Antibody Side Chains at the Surface of an Extensin Family Protein

A surface that mixes hydrophobic side chains, exposed backbone and charges of both signs poses a chemical problem: a binder must cover the nonpolar parts while compensating the polar groups it takes out of water. The extensin family protein of Paroceanicella profunda presents such a surface, and the binder considered here is an antibody Fv. All structures and binding effects are computed predictions, with no experimental measurement behind them.

Target sequence: MICDDPRLSGQAVTQIVSAEPGCGIAQPVRVTEVSGVRLSRPITVNCRLASRLADWMEDSAVPAALSLGTELVSVDTVASYSCRPRNNRAGAKVSEHGRGNAVDIAAFNLANGRQVTVLEGWQSGRDRPFLAALHKRACGPFGTVLGPNSDRYHRNHFHLDIAEHSNGAYCR

Starting Fv: VH: QVQLQQPGAELVKPGASVKLSCKASGYNFKYHGMNWVKQRPGQGLEWIGNVFPISGKANYNEKFKNKATLTVDTSSSTAYMQLSSLTSDDSAFYYCVRQRVARLEYWGQGTLVTVSA VL: EIVMTQAAPSVPVTPGESVSISCRSSKSLLDDVGDSLLNWFLQRPGQSPQLLIYRASKRFSGVPDRFSGSGSETAFTLRTSRVEAEDVGVYYCMQGLQVPHTFGSGTKLELK

In silico complex, binder last:
Amino acid sequence: MICDDPRLSGQAVTQIVSAEPGCGIAQPVRVTEVSGVRLSRPITVNCRLASRLADWMEDSAVPAALSLGTELVSVDTVASYSCRPRNNRAGAKVSEHGRGNAVDIAAFNLANGRQVTVLEGWQSGRDRPFLAALHKRACGPFGTVLGPNSDRYHRNHFHLDIAEHSNGAYCR
Amino acid sequence: QVQLQQPGAELVKPGASVKLSCKASGYNFKYHGMNWVKQRPGQGLEWIGNVFPISGKANYNEKFKNKATLTVDTSSSTAYMQLSSLTSDDSAFYYCVRQRVARLEYWGQGTLVTVSA
Amino acid sequence: EIVMTQAAPSVPVTPGESVSISCRSSKSLLDDVGDSLLNWFLQRPGQSPQLLIYRASKRFSGVPDRFSGSGSETAFTLRTSRVEAEDVGVYYCMQGLQVPHTFGSGTKLELK
């Protein structure tokens, strides 16, 4: 148990310190499983992000798969901690990934053998309702939710972060 | 404590139907699939199918598609399996099993169905 | 349909021995995140089956540490060290990768 949250599996790791302003995590955790759902690659994040991910998994992603008549086995995590500018554009603000506040998810793996990828599933009449529901319901637990309708950088994944915005959650 | 309560036995006549119950307690019923498994005395295990309470959707082993019907009543936290057109081949133990993902974690004690003229 | 094969129908053991039980699948049980979805169950005489091992190697809650699982993809082994009288029964493997879920034919562990 990490983050004093029984829904989270993983381990505390050594503080991440960076000379780059806006990067680093004071008390990082390496998370391998969330609410019974395995992560394809462990993520390095702070506990606030990890707990919000557990909320969304438990309240939204897990029930969504059950509504399809199957179960969510794992999700394909493709980014977590990274000290880089937003969308890798020089001069842009450091992304929330630099504070351990973000995770990028590219796919959802179901117990019936199906994989629902964001890239292909967003274009699919069969899989779009599942993905759209998960995207919509991420708005709240997360302060920023980006996906294929946001911009060209997010065609193949959801970006979920816990940034606080003055006008409420920013969900595209 | 997860508990799955099943009646111990059912005696039925050939050609009839029987509806087996599985009363669940100790967990949030709607968040776990309920599976049914057949075991003839002295023989191995066969997966019949499962049902997901949140949707009411069921998946069936093709061998049992025309034999078994799986339902749930979420208000009573009870899963049901109806077996139709019973023959002596249907005489067996029938277990309900709570799943988590691909794990059949907690098993009921089973109901022995005996099909006898 | 994935066929699960347990070649040994029974294994006689003496208390205190270690024993291994084998299971093979007709298709790789590897999922998209690198786990093999193979479960092991013990059915003691007169009882329903109980889960021992999931994901090929993970012990379920309350299962003694003398039980361990190994293997990947298509070949799997359940080992129990220091066999006790309560370990008598039939051991089944099951694949959880796809429906219909399928069981091996069972391996009976008998004290001698």
């Amino acid at each position: 148990m990490i983050c004093d949250d029984p829904r989270l599996s993983g381990q505390a790791v050594t503080q991440i310190v960076s000379a780059e302003p806006g990067c680093g995590i004071a008390q990082p955790v390496r998370v391998t499983e969330v609410s019974g759902v395995r992560l394809s690659r462990p993520i390095t994040v702070n506990c606030r992000l990890a707990s919000r991910l557990a909320d969304w998994m438990e309240d939204s992603a897990v029930p969504a798969a059950l509504s399809l008549g199957t179960e969510l086995v794992s999700v394909d995590t493709v980014a977590s901690y990274s000290c880089r500018p937003r969308n890798n554009r020089a001069g842009a603000k450091v992304s929330e990934h630099g504070r351990g506040n973000a995770v990028d998810i590219a796919a959802f793996n179901l117990a019936n053998g199906r994989q629902v990828t964001v890239l292909e599933g967003w274009q699919s009449g069969r899989d779009r309702p599942f993905l759209a529901a998960l995207h919509k319901r991420a708005c709240g637990p997360f302060g920023t939710v980006l996906g294929p309708n946001s911009d060209r950088y997010h065609r193949n994944h959801f970006h979920l972060d816990i940034a606080e915005h003055s006008n409420g959650a920013y969900c595209r | 404590q997860v508990q799955l309560q099943q009646p111990g036995a059912e005696l039925v006549k050939p050609g009839a139907s029987v509806k087996l119950s599985c009363k669940a307690s100790g967990y949030n019923f709607k968040y776990h699939g309920m599976n049914w498994v057949k075991q003839r005395p002295g023989q191995g295990l066969e997966w019949i199918g499962n049902v997901f309470p949140i949707s009411g959707k069921a998946n069936y082993n093709e061998k049992f598609k025309n034999k078994a019907t799986l339902t749930v009543d979420t208000s009573s936290s009870t899963a049901y399996m109806q077996l139709s057109s019973l023959t002596s081949d249907d005489s067996a133990f029938y277990y309900c099993v709570r799943q988590r993902v691909a794990r059949l974690e907690y098993w009921g004690q089973g109901t022995l169905v005996t099909v006898s003229a | 349909e994935i066929v699960m094969t347990q070649a040994a129908p029974s294994v006689p053991v003496t208390p205190g021995e270690s024993v291994s039980i084998s299971c093979r699948s007709s298709k790789s049980l590897l999922d998209d995140v690198g786990d093999s979805l193979l479960n092991w169950f013990l059915q003691r005489p007169g009882q329903s089956p109980q889960l021992l091992i999931y994901r090929a190697s993970k012990r379920f809650s309350g299962v003694p540490d003398r039980f361990s699982g190994s293997g990947s993809e298509t070949a799997f082994t359940l080992r129990t060290s220091r066999v006790e009288a309560e370990d008598v029964g039939v051991y089944y493997c099951m694949q959880g990768l796809q429906v219909p879920h399928t069981f091996g034919s069972g391996t009976k562990l008998e004290l001698k």

Numbering is sequential along each chain. In the starting model, heavy-chain CDR-H2 lies against the target from Pro63 to Glu71, CDR-H3 meets target Glu71 and Val73, and the light chain surrounds target Arg38. Each mutant is made from, and compared with, the parent sequence, meaning the best design so far.

1. Heavy-chain phenylalanine 52 is changed to methionine, and light-chain arginine 55 to tyrosine. Phe52 rests on target Leu66, Gly69, Thr70 and Glu71, while Arg55 forms a salt bridge with target Glu33 and lies against the like-charged Arg38. Computed binding goes down, and the parent sequence stays. The mutant cannot be placed reliably on the target, so its contacts are unknown. Loss of either the ring or the salt bridge could be responsible.

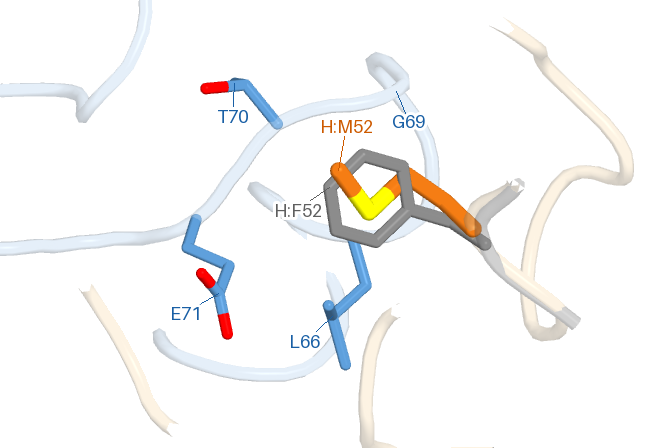
Heavy-chain phenylalanine 52 (gray) to methionine (orange), overlaid on the parent's pose, with target Leu66, Gly69, Thr70 and Glu71 in blue. Here and below, any dashes link polar atoms that lie close in one sampled model; some don't hold up in repeat predictions, and the text doesn't count them.

2. This mutant combines heavy-chain phenylalanine 52 to tyrosine with heavy-chain serine 55 to arginine. Next to the patch that Phe52 covers, Ser55 hydrogen-bonds to the backbone of target Leu66 and touches Ser67. The predicted effect is negative, and neither edit is kept. Again no dependable pose emerges. Both replacements are larger, so crowding is a possible cause.

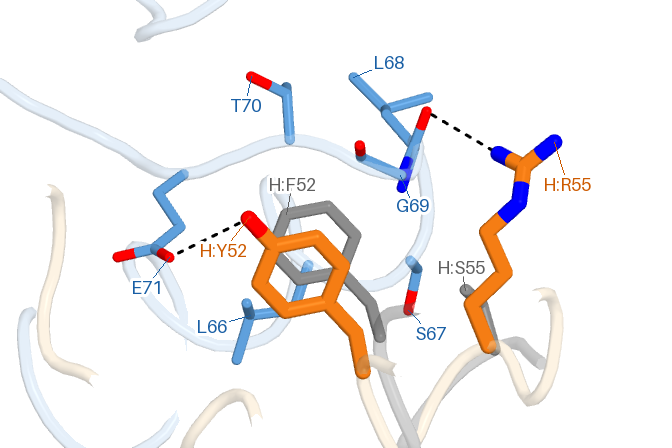
Heavy-chain phenylalanine 52 to tyrosine and serine 55 to arginine, with target Leu66 through Glu71.

3. Light-chain aspartate 32, which lies against target Asn109, becomes lysine. Computed binding goes up sharply, and the mutant becomes the parent sequence. Lys32 touches the same asparagine, so the contacts do not explain the gain. The charge reversal may ease repulsion within an aspartate-rich CDR-L1, or with acidic target residues such as Asp76.

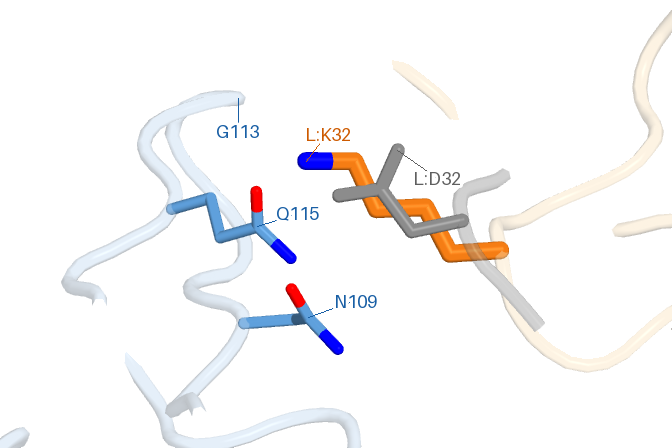
Light-chain aspartate 32 to lysine, with target Asn109, Gly113 and Gln115.

4. Heavy-chain lysine 57 is changed to isoleucine, and light-chain aspartate 35 to alanine. Lys57 touches target Gly69, and Asp35 forms a salt bridge with target Arg38. The pair is predicted to boost binding, and both edits are carried forward. Ile57 reaches target Leu68 as well as Gly69, Ala35 only grazes Arg38, and the backbone of heavy-chain Ala102 gains a hydrogen bond to target Glu71. The new contacts plausibly outweigh the lost salt bridge, but neither edit can be credited alone.

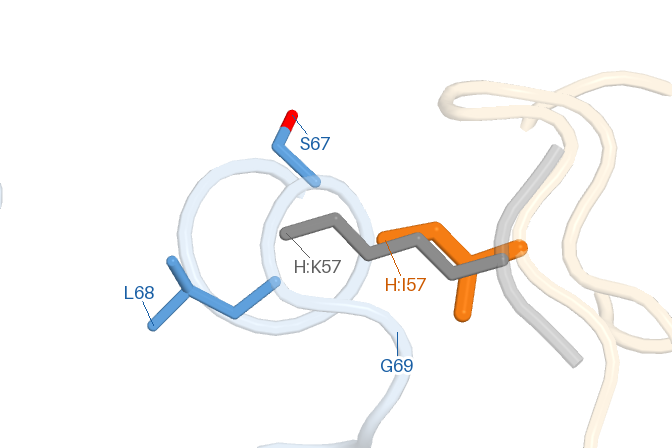
Heavy-chain lysine 57 to isoleucine, with target Ser67, Leu68 and Gly69.

5. Heavy-chain isoleucine 54, which sits on Pro63 and Leu66 of the target helix, becomes leucine. Computed binding is essentially unchanged, so Ile54 stays. Leucine covers the same residues, suggesting that this spot accepts a hydrophobic side chain of this size with either branching pattern.

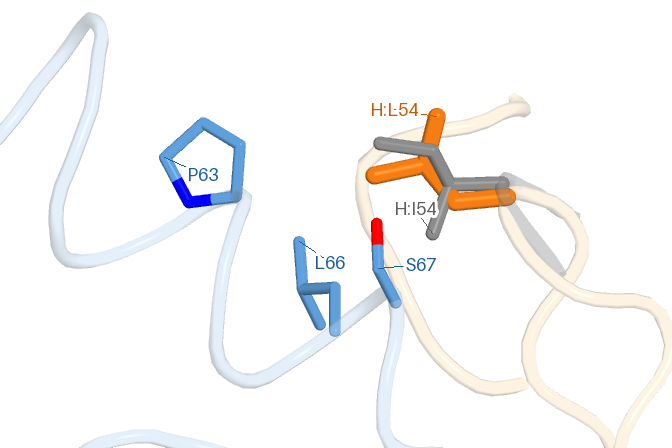
Heavy-chain isoleucine 54 to leucine, with target Pro63, Leu66 and Ser67.

6. Heavy-chain alanine 102, whose backbone hydrogen-bonds to target Glu71, is changed to arginine. The predicted effect is neutral, and the parent sequence stands. Arg102 keeps the backbone bond and adds contact with target Val73 and Ala111, but it brings its positive charge near target Arg38. The extra packing and the repulsion may cancel.

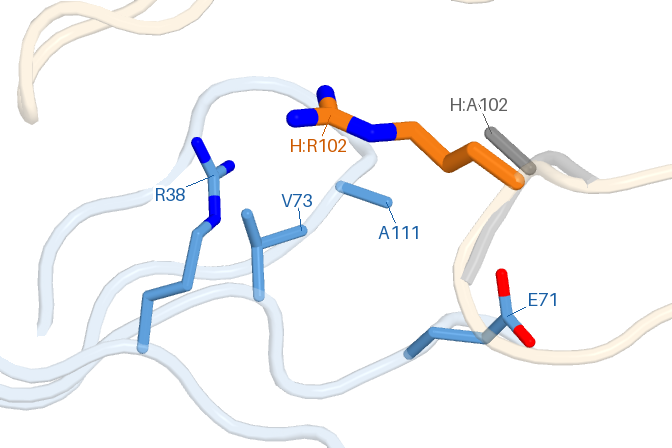
Heavy-chain alanine 102 to arginine, with target Arg38, Glu71, Val73 and Ala111.

7. The same heavy-chain alanine 102, with its backbone bond to target Glu71, now becomes threonine. This edit is predicted to be helpful and joins the parent sequence. Thr102 shows only that same bond, leaving the gain without a visible cause. A small, branched side chain might steady CDR-H3 better than alanine does, without arginine's charge.

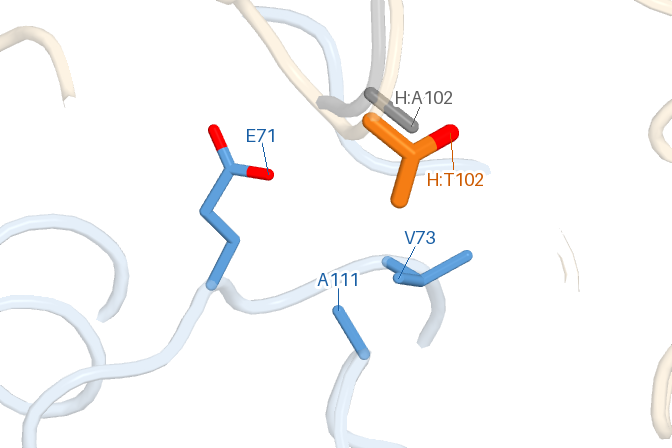
Heavy-chain alanine 102 to threonine, with target Glu71, Val73 and Ala111.

8. Heavy-chain tyrosine 31 is changed to methionine. In the parent, this CDR-H1 residue leans on target Pro63 and Leu66. Computed binding holds level, and Tyr31 is retained. Methionine makes the same contacts, so nonpolar surface appears to matter more here than the ring or its hydroxyl.

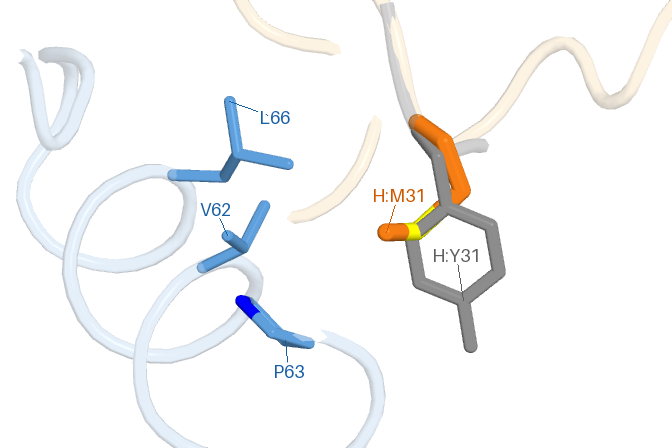
Heavy-chain tyrosine 31 to methionine, with target Val62, Pro63 and Leu66.

9. Heavy-chain arginine 100 becomes serine, and light-chain aspartate 31 becomes methionine. Arg100 only brushes target Ser35, Gly36 and Glu71, whereas Asp31 forms a salt bridge with target Arg38. Together the edits are predicted to diminish binding greatly, and both are dropped. Ser100 grazes Glu71, and Met31 settles on target Val73 with no charge to offer Arg38. Heavy-chain Val101 loses its contact with Val73, and light-chain Lys32 loses target Asn109. The missing salt bridge is a likely cause, although Arg100 may also support the shape of CDR-H3.

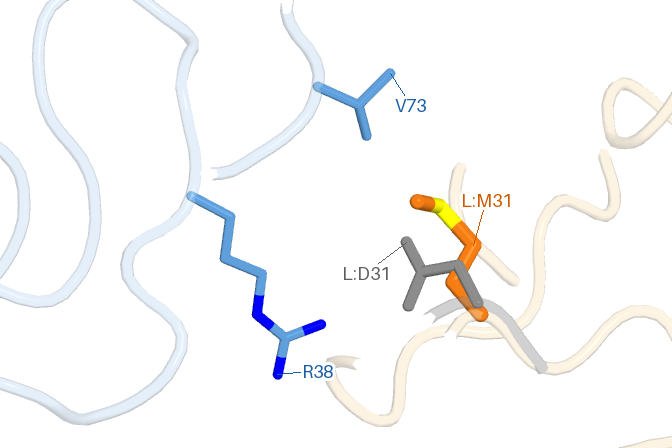
Light-chain aspartate 31 to methionine, with target Arg38 and Val73.

10. Heavy-chain phenylalanine 52 to tyrosine is now tested alone, at the ring that covers target Leu66, Gly69, Thr70 and Glu71. The edit is predicted to be harmful, so Phe52 stays. Tyrosine keeps these contacts and even adds a hydrogen bond to Glu71. That bond may not repay the cost of taking the hydroxyl out of water, particularly as CDR-H3 already supplies partners for the glutamate.

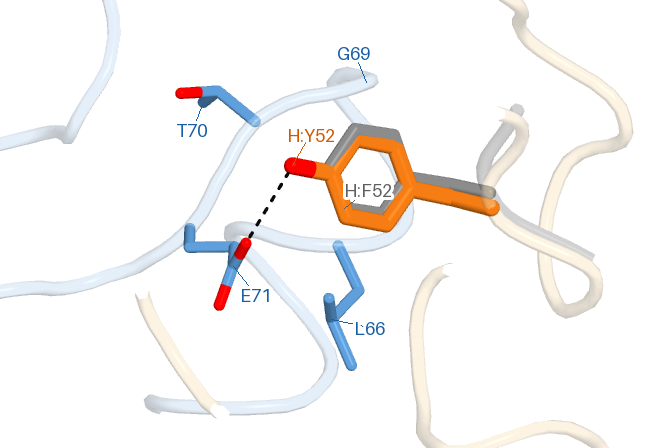
Heavy-chain phenylalanine 52 to tyrosine, with target Leu66, Gly69, Thr70 and Glu71.

11. Heavy-chain glutamine 99 is changed to arginine, and light-chain lysine 32 to serine. Gln99 lies against target Glu71 and hydrogen-bonds to it, while Lys32 by now touches target Gln115 as well as Asn109. Computed binding goes down steeply, and the parent sequence is kept. Arg99 forms a salt bridge with Glu71, but Ser32 scarcely reaches target Ser74 and Asn109. Arginine may be too bulky for its place, or the loss of lysine's length and charge may dominate. This mutant cannot separate the two.

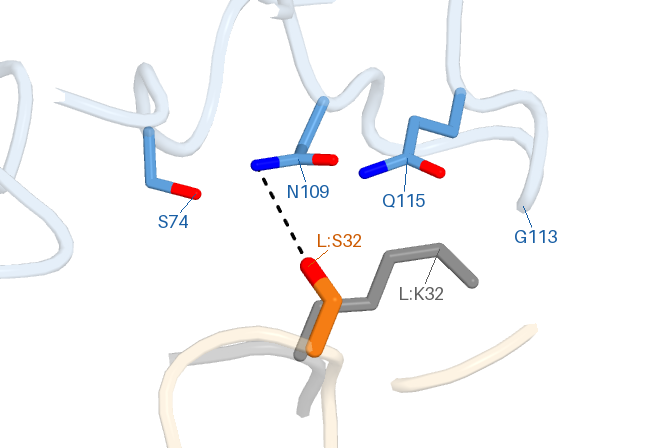
Light-chain lysine 32 to serine, with target Ser74, Asn109, Gly113 and Gln115.

12. Heavy-chain isoleucine 57 becomes tryptophan, and light-chain valine 33 becomes histidine. Ile57 contacts target Leu68 and Gly69, and Val33 fits against target Arg38, Ser40 and Ser74. The predicted effect is strongly negative, and neither edit is retained. Trp57 gives up Leu68. His33 gives up Arg38, though it hydrogen-bonds to target Ser74 and Asn109. Elsewhere, heavy-chain Arg100 gains a bond to the backbone of target Ser35, while heavy-chain Tyr31 loses target Leu66 and light-chain Lys32 loses target Gln115. One or both rings probably shift the interface, at a cost the new hydrogen bonds do not cover.

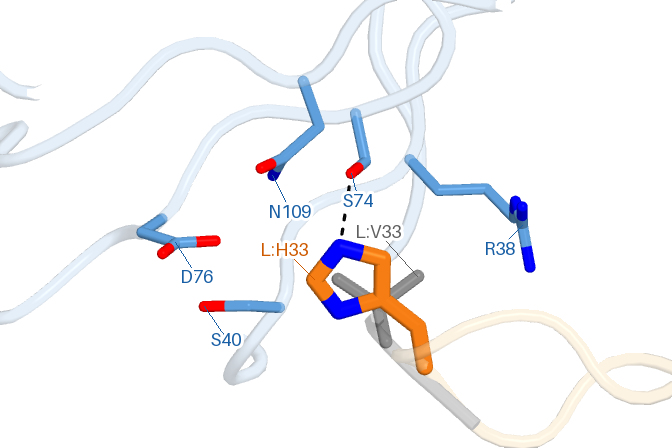
Light-chain valine 33 to histidine, with target Arg38, Ser40, Ser74, Asp76 and Asn109.

13. Light-chain leucine 37, which has no consistent contact with the target, is changed to isoleucine. The edit is predicted to be harmless but brings no gain, and Leu37 stays. Ile37 just skims target Arg38, probably too lightly for so conservative a change to matter.

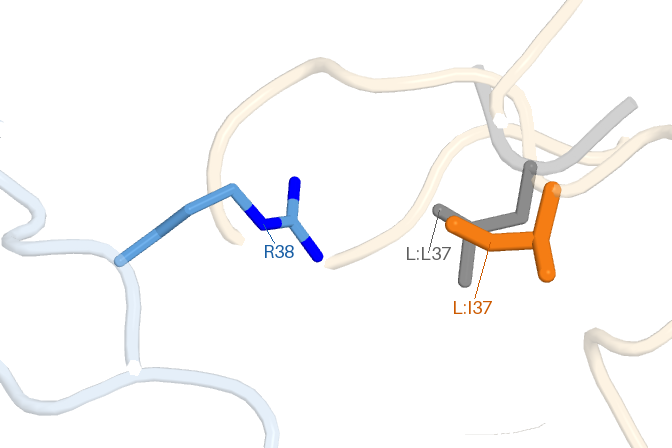
Light-chain leucine 37 to isoleucine, with target Arg38.

14. Heavy-chain phenylalanine 52, still spanning target Leu66, Gly69, Thr70 and Glu71, becomes leucine. Computed binding goes down markedly, and the edit is discarded. Leu52 no longer reaches Glu71, and the losses spread: heavy-chain Ile57 leaves target Leu68, heavy-chain Thr102 loses its bond to Glu71, and light-chain Lys32 leaves target Asn109. Taken with the tyrosine and methionine mutants, this suggests that a flat, wholly nonpolar ring helps seat the entire Fv.

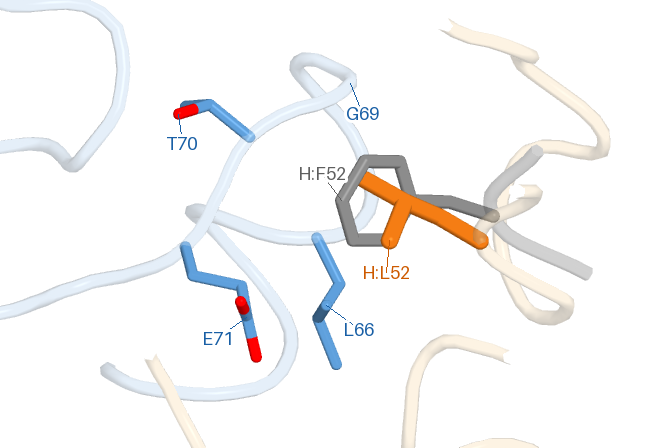
Heavy-chain phenylalanine 52 to leucine, with target Leu66, Gly69, Thr70 and Glu71.

15. Light-chain valine 33, in contact with target Arg38, Ser40 and Ser74, is changed to isoleucine. Predicted binding stays about the same, and Val33 remains. Isoleucine meets the same residues, so there seems to be room for an extra carbon but little reward for it.

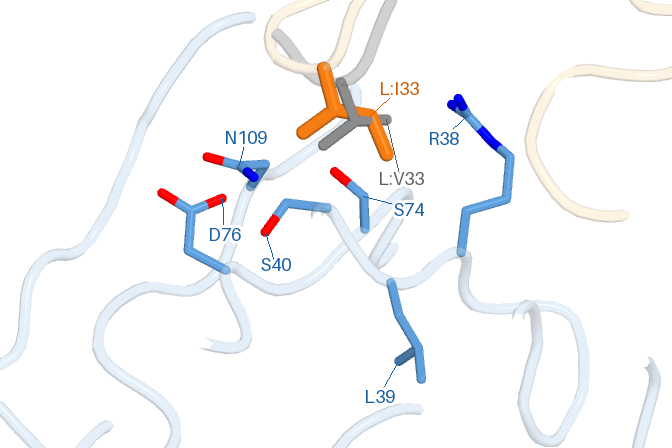
Light-chain valine 33 to isoleucine, with target Arg38, Leu39, Ser40, Ser74, Asp76 and Asn109.

The best design overall is mutant 7, which is predicted to bind far better than the starting Fv. It carries heavy-chain lysine 57 to isoleucine and alanine 102 to threonine, with light-chain aspartate 32 to lysine and aspartate 35 to alanine.

Final Fv: VH: QVQLQQPGAELVKPGASVKLSCKASGYNFKYHGMNWVKQRPGQGLEWIGNVFPISGIANYNEKFKNKATLTVDTSSSTAYMQLSSLTSDDSAFYYCVRQRVTRLEYWGQGTLVTVSA VL: EIVMTQAAPSVPVTPGESVSISCRSSKSLLDKVGASLLNWFLQRPGQSPQLLIYRASKRFSGVPDRFSGSGSETAFTLRTSRVEAEDVGVYYCMQGLQVPHTFGSGTKLELK

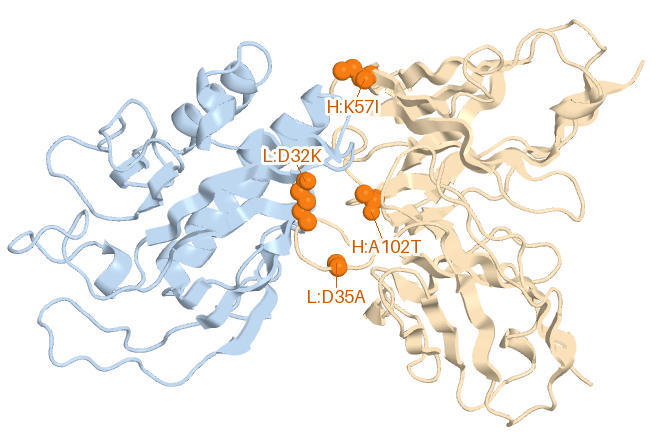
The final complex, with the target in pale blue, the Fv in pale orange and side chains that differ from the start as orange spheres.

Over the target helix and its adjoining loop, the predictions favor a nonpolar cover centered on heavy-chain Phe52. Around it, heavy-chain position 31 accepts tyrosine or methionine, position 54 accepts isoleucine or leucine, and Ile57 reaches target Leu68. The favored polar contacts there are uncharged: heavy-chain Asn59 bonds to the backbone of target Gly69, while heavy-chain Gln99 and the backbones of Val101 and Thr102 hold target Glu71.

On the light chain, the predictions favor lysine over aspartate at position 32 and valine or isoleucine at 33, with Asp31 paired to target Arg38 and Arg55 to target Glu33. They argue most directly against replacing heavy-chain Phe52. Less certainly, because those edits come in pairs, they disfavor removing either salt bridge, shortening light-chain Lys32, or adding much bulk at heavy-chain 55, 57 and 99 or light-chain 33. At this site, preserving a close fit is generally predicted to be worth more than adding a hydrogen bond.